Designing a minibinder against methylated-DNA--[protein]-cysteine S-methyltransferase

Our target is methylated-DNA--[protein]-cysteine S-methyltransferase, a DNA repair protein, or possibly one domain of it. The site spans helices and loops, where many lysines and arginines lie among nonpolar side chains.

The target sequence is: MQITDFERKVYAACSKIRKGRVSTYVEIARAIGNPNASRAVGNALNKNPFRKVPCHRVVCSDGRIGGFAHGPKRKRIILEKEGVGTEKGRIRDFGRAFQPLR

The starting binder, 89 residues long, is: QSQEEKDELLMGAMLIGIINYLKEKPPEIKEKFKEIYKENKDDPFKAWIEFMKLIQEIDEDEDEDGGYIEFGEAENAEEAKKKLEELLA

Folding the sequences together gives this model.
């Protein structure tokens, strides 16, 4: 029922990622003040109860698409629909797609 | 950047997201958000959670691409709170 402070911050930071862009588990962890918590960020996103939070826009820092609550195929489809190219489980042109978080 | 500064930037971004969602909503929807804001005035993170729950209820039967909430940048939470209060007035 209750969402932890950590989880709230993860969802808020995730929501800063614009359509057509991606960010990373590590970048979210850094932006919320817990730079070593990227795995916990992934767990929080997998449990996200809000459809309007764009969890599919969070990928691995090495450019791999990574996991998704609804499966990696669905994640890829949504990303492609938003204009983010993918190939062989990776973000095509990751440097261009990457959005740093403030 | 201190933890307090990071939290303030996130809170501001959260509130800007709610503002962006509400811009095109009819007054009866804005009134529901006004009640949540009044009930949670001293806890913006809790208010945001309640806002997100209400958004999910409002859009439950939406089959359109109800796009994702797009946050903006705010200098601080007070700036965002002022904008939200103006929108809900």
């Amino acid at each position: 029922m209750q969402i932890t402070d950590f989880e709230r911050k993860v969802y808020a930071a995730c929501s800063k990622i614009r359509k057509g862009r991606v960010s990373t588990y590590v970048e979210i962890a850094r932006a919320i003040g817990n730079p070593n918590a990227s795995r916990a960020v992934g767990n929080a996103l997998n449990k996200n109860p809000f459809r309007k939070v764009p969890c599919h826009r969070v990928v691995c820092s090495d450019g791999r698409i990574g996991g998704f609550a609804h499966g990696p195929k669905r994640k890829r489809i949504i990303l492609e629909k938003e204009g983010v190219g993918t190939e062989k489980g990776r973000i095509r042109d990751f440097g261009r797609a990457f959005q740093p978080l403030r | 950047q201190s933890q307090e500064e990071k939290d303030e930037l996130l809170m501001g971004a959260m509130l800007i997201g709610i503002i962006n969602y509400l811009k095109e909503k009819p007054p009866e929807i804005k009134e529901k958000f006004k009640e949540i804001y009044k009930e949670n005035k001293d806890d913006p993170f809790k208010a945001w959670i309640e806002f997100m729950k209400l958004i999910q209820e409002i859009d439950e039967d939406e089959d359109e691409d109800g796009g994702y909430i797009e946050f903006g940048e705010a200098e601080n939470a007070e700036e965002a709170k002022k904008k939200l209060e103006e929108l809900l007035a």

Every structure and every outcome here is computed, and none rests on a measurement. Each round makes its replacements in the binder, working from the best design so far.

Problem 1. Is F45A/I55Y/Y68R/E70T deleterious to binding of the target?

Solution. Yes, it is predicted to be severely so. In the starting binder, F45 and I55 of helix 3 rest against target R8 and K52, respectively. In the following loop, Y68 covers target K52, V53, P54 and H56, while E70 grazes target R18. The variant cannot be placed reliably, and we cannot single out a culprit.

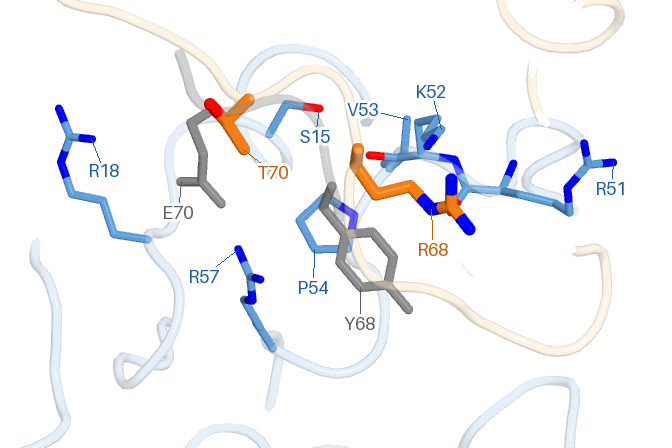
Y68R/E70T is overlaid on the earlier pose, with old side chains gray, new ones orange and target residues, including R18, K52, V53 and P54, blue. In every panel, a dashed line is a polar contact in that particular model; the text goes by what most predictions agree on, which may be fewer bonds.

Problem 2. If we make Q56Y, do we lose affinity?

Solution. Yes, predicted affinity falls steeply. Binder Q56, in helix 3, hydrogen-bonds to the backbone of target P49 and R51. With tyrosine, no convincing complex forms, probably because a bulky ring cannot stand in for an amide against this target loop.

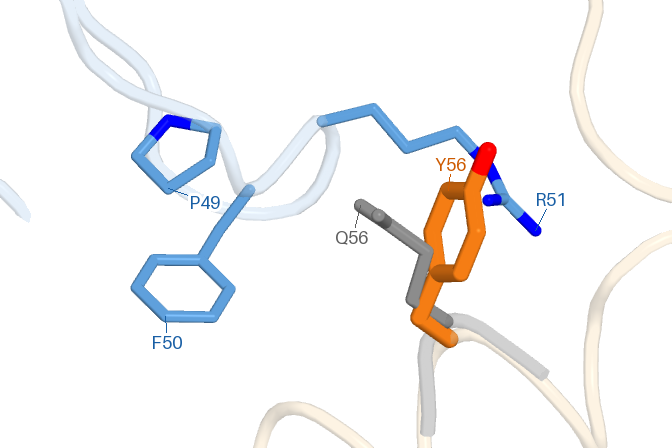
Q56Y is shown with target P49, F50 and R51.

Problem 3. Is the binder worse after D59E than the best design so far?

Solution. No, it is predicted to bind about the same. D59, in binder helix 3, forms a salt bridge with target K52 and a backbone hydrogen bond to target R51. Glutamate still lies against that lysine but makes neither bond, and binder I55 and I69 lose their contacts with it. The contacts do not explain why this costs so little. We keep D59.

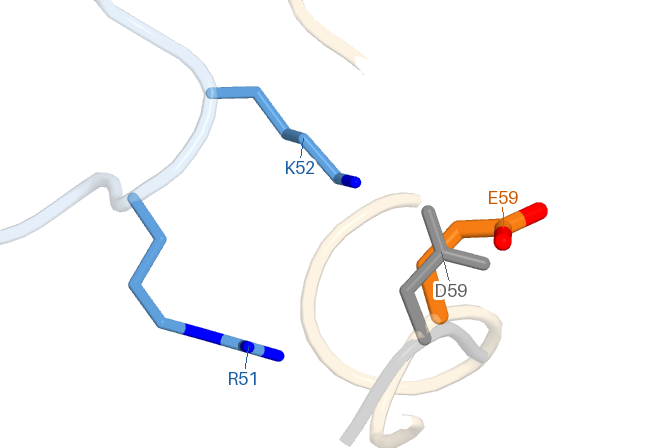
D59E is shown with target R51 and K52.

Problem 4. Does Q56N make this a better binder?

Solution. Yes, by prediction it does. Asparagine keeps the amide on a side chain one carbon shorter. It preserves the hydrogen bonds to the backbone of target P49 and R51, packs against target F50, and adds a bond from its own backbone to target R51. Given the tyrosine result, a compact amide seems to suit this loop. We carry N56 forward.

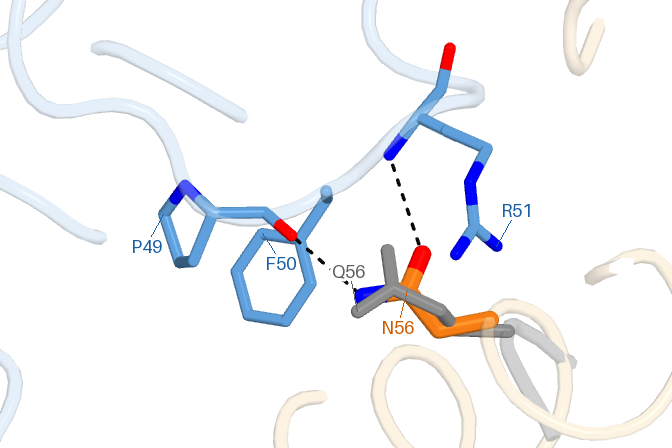
Q56N is shown beside target P49, F50 and R51.

Problem 5. Is M11I/E31K/I49V/F71M deleterious to binding?

Solution. No, it is predicted to be advantageous. Binder positions 11 and 31, in helices 1 and 2, make no lasting target contact before or after. In helix 3, the smaller V49 keeps target R8 but gives up I3 and F50. In the loop, flexible M71 covers target A12, S15 and K16, as phenylalanine does. Elsewhere, binder F45 gains target K9, and binder L10 loses target I32. No single replacement can take the credit, and all four go forward.

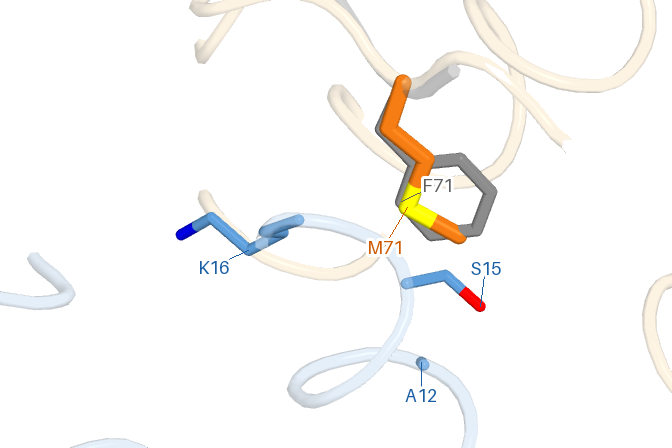
F71M is shown with target A12, S15 and K16.

Problem 6. If we make A13R/M52I/E60K/D61L, do we lose affinity?

Solution. Yes, computed affinity drops sharply, and no dependable pose remains. Beforehand, binder A13 in helix 1 meets target K16, and binder M52 in helix 3 meets target F50. In the loop, E60 brushes target R51 and D61 has no steady partner. Three replacements make the binder more positive, which may repel this basic site, though the branched isoleucine could also fit poorly.

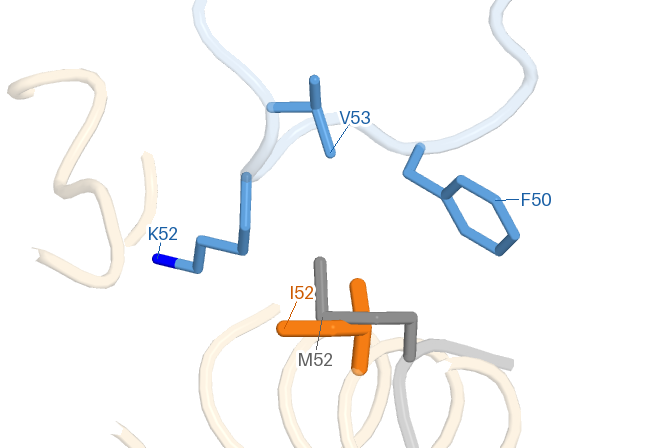
M52I is shown with target F50, K52 and V53.

Problem 7. Is the binder worse after K6E than the best design so far?

Solution. Yes, it is predicted to bind far worse. Binder K6, in helix 1, lies against target G33 and near the like charge of target R30, so a charge reversal looks attractive. Yet glutamate forms no salt bridge and only skims target A31. The lysine's packing may matter more than the repulsion.

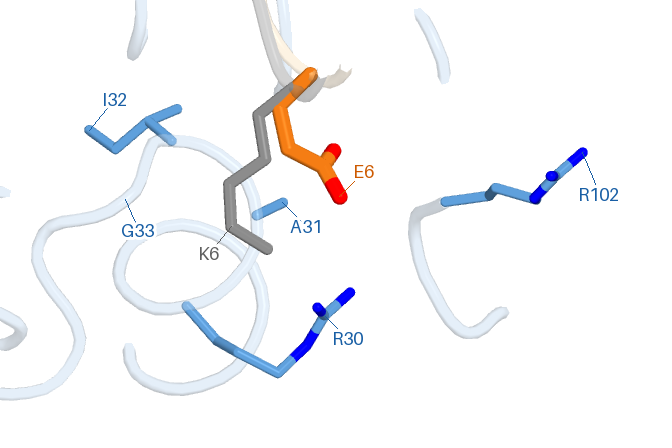
K6E is shown with target R30, A31, I32, G33 and R102.

Problem 8. Does E57L make this a better binder?

Solution. No, the prediction is a much worse one. Binder E57, in helix 3, hardly reaches target R51, yet the leucine variant has no reliable placement. Losing an acid near a basic surface may contribute, but so slight a contact does not explain the result.

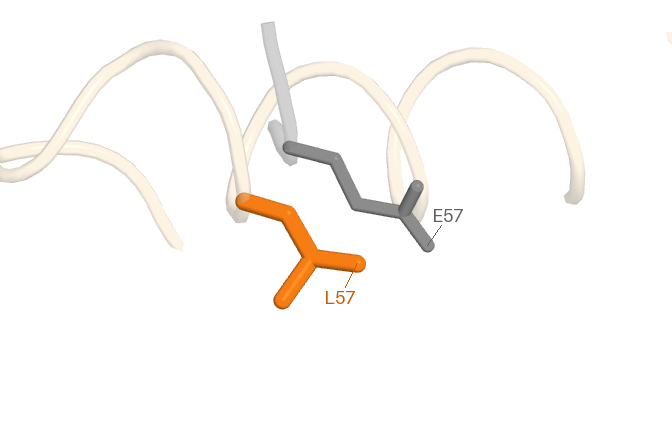
E57L is overlaid on the earlier pose, with no target residue close enough to draw.

Problem 9. Is M14W/V49Y/D59Q/G67Q deleterious to binding?

Solution. Yes, it is predicted to be highly deleterious. In the best design so far, M14 of helix 1 touches target A12 and V49 touches target R8. Binder D59 pairs with the charge of target K52, and loop residue G67 bonds to the same lysine through its backbone. The variant yields no trustworthy complex. Crowding by two large rings, a lost charge and a less pliable loop are all possible causes.

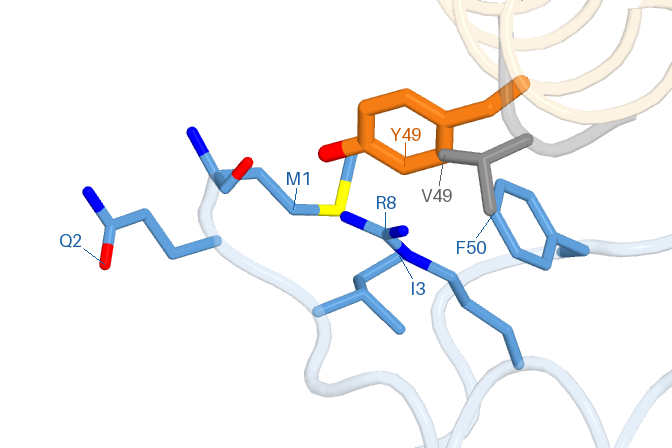
V49Y is overlaid on the earlier pose, near target I3, R8 and F50.

Problem 10. If we make N56Y/D59Y/E64L/I69K, do we lose affinity?

Solution. Yes, expected affinity falls a long way, and the binder's position becomes uncertain. We remove the N56 amide and the D59 salt bridge. In the binder loop, we also lose an acid that grazes target R74, and put a positive charge where I69 packs against target K52. Tyrosine at position 56 is damaging alone in round 2, so it may be enough here.

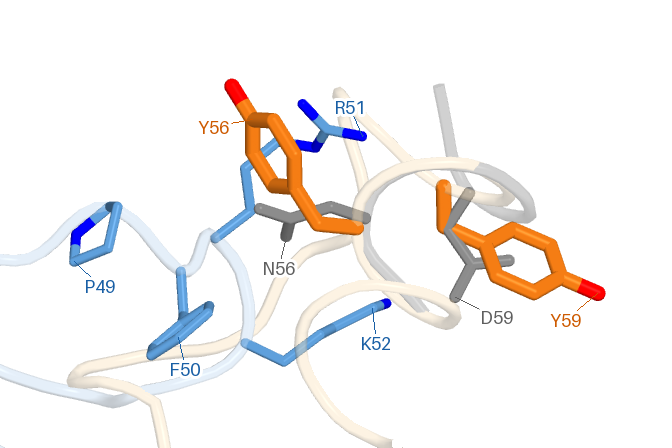
N56Y/D59Y is overlaid on the earlier pose, with target P49, F50, R51 and K52.

Problem 11. Is the binder worse after Y68L than the best design so far?

Solution. No, its modelled binding is about the same. Binder Y68 spreads over target K52, V53, P54 and H56, whereas leucine scarcely reaches that lysine. Binder I69 also loses its backbone bond with target K52, and binder M71 loses target A12. The ring appears dispensable despite its broad contact, for reasons the contacts do not reveal. With no gain, Y68 stays.

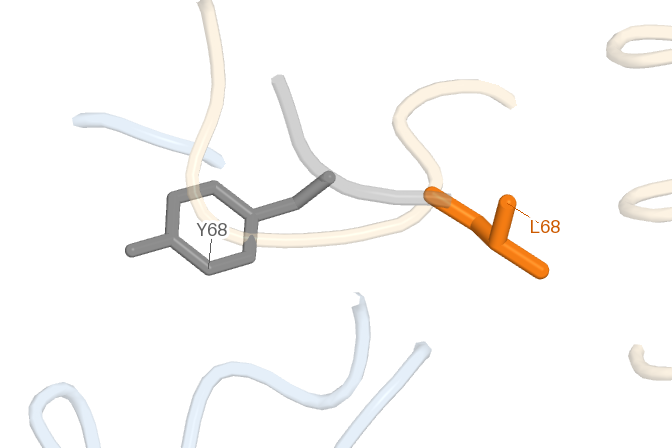
Y68L is shown with the old binder overlaid on the new pose and no target residue close enough to draw.

Problem 12. Does V49I make this a better binder?

Solution. No, it is predicted to be much the same. Restoring isoleucine keeps target R8 and recovers target I3 and F50, and binder K53 now meets that phenylalanine too. Either branched side chain seems to serve, which suggests that the gain in round 5 comes from among the other replacements. We keep V49.

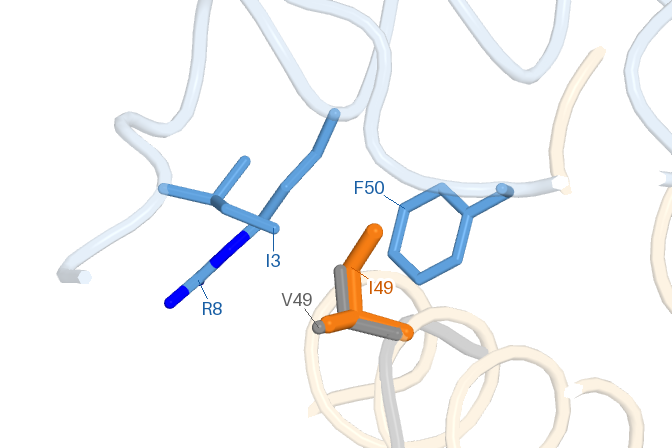
V49I is shown with target I3, R8 and F50.

Problem 13. Is L10I deleterious to binding?

Solution. Yes, predicted binding weakens. Binder L10, in helix 1, sits against K9, A12 and A13 of a target helix. Isoleucine meets target I32 instead. Elsewhere, binder G66 gains a backbone bond to target K52 and binder K6 moves clear of target R30, but these do not compensate. Branching nearer the backbone probably fits less well over the two small alanines.

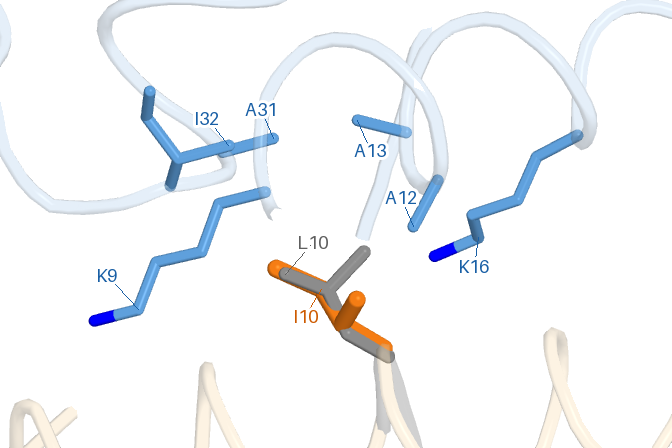
L10I is shown with target residues including K9, A12, A13 and I32.

Problem 14. If we make D7A, do we lose affinity?

Solution. Yes, the predicted loss is large. Binder D7, in helix 1, forms a salt bridge with target K9, while alanine makes no stable contact. Binder Q3 also loses its hydrogen bond to the backbone of target I32. The charge pair plausibly holds this end of the helix in place.

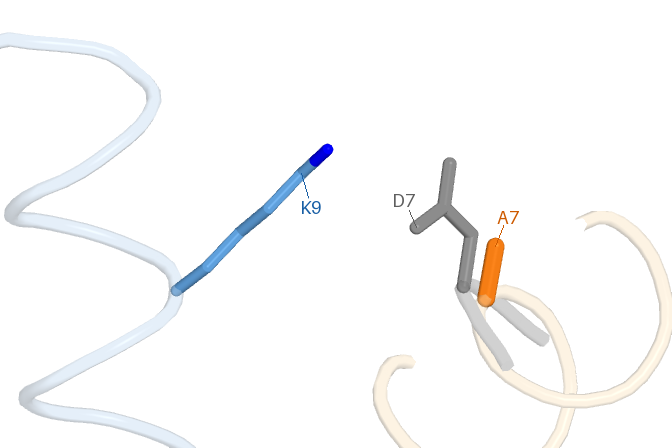
D7A is shown with target K9.

Problem 15. Is the binder worse after M52D than the best design so far?

Solution. Yes, it is expected to bind far worse. Binder M52 lays a nonpolar side chain against target F50, and the aspartate variant finds no credible pose. A short, charged group would likely lose that packing and be costly to bury beside an aromatic ring.

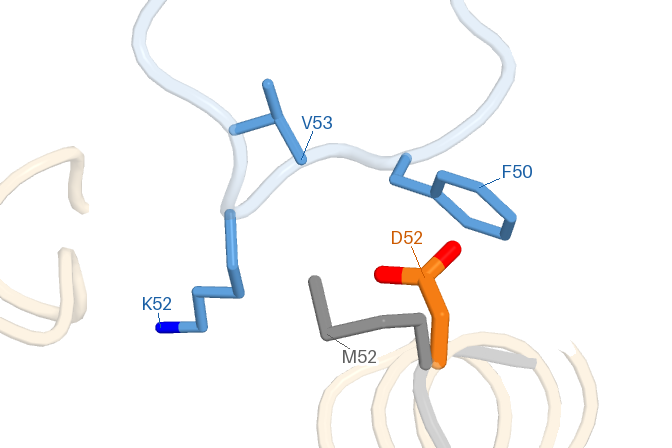
M52D is overlaid on the earlier pose, with target F50, K52 and V53.

Problem 16. Does F51D make this a better binder?

Solution. Yes, it is predicted to. Neither residue at this position in binder helix 3 keeps contact with the target. In the loop, however, binder G66 gains a backbone hydrogen bond to target K52, and binder I69 gains packing against target S15. The benefit is presumably indirect, through a shift of the loop or added negative charge near a basic target. We keep D51.

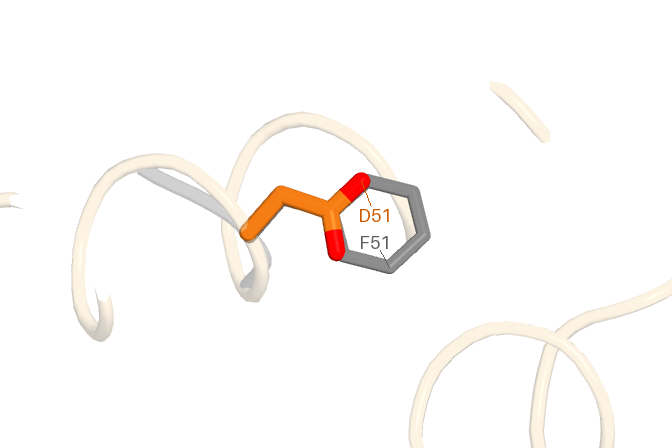
F51D is shown with no target residue close enough to draw.

The best design overall carries M11I/E31K/I49V/F51D/Q56N/F71M. Its interface is modelled with confidence, and it is predicted to bind far better than the starting design.

Its sequence is: QSQEEKDELLIGAMLIGIINYLKEKPPEIKKKFKEIYKENKDDPFKAWVEDMKLINEIDEDEDEDGGYIEMGEAENAEEAKKKLEELLA

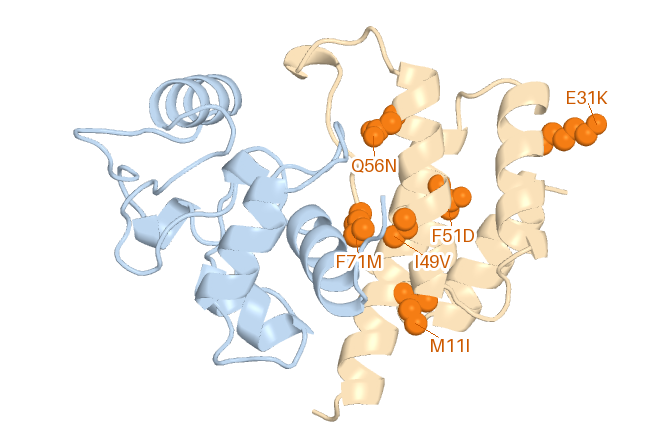
The whole final complex shows the target in pale blue, the binder in pale orange and the side chains that differ from the start as orange spheres.

What, then, does this target want? In binder helix 1, the predictions favor an acid at position 7 to pair with target K9, leucine at 10 over target A12 and A13, and lysine rather than glutamate at 6. In helix 3, they favor nonpolar methionine at 52 against target F50 and the short amide of asparagine at 56 against the backbone of target P49 and R51. They also prefer aspartate at 51 and glutamate at 57, although these make little or no direct contact.

There is latitude at other binder positions: valine or isoleucine at 49, either acid at 59, and tyrosine or leucine at 68. In the final model, binder W48 packs against target Y11 and A12, the binder loop holds target K52 through backbone bonds, and its acids pair with target K52, R74, K81 and R102, though no round isolates these contributions. The predictions argue against a bulky ring at binder position 56, an acid at 52, isoleucine at 10, and stripping the negative charge from 7 or 57.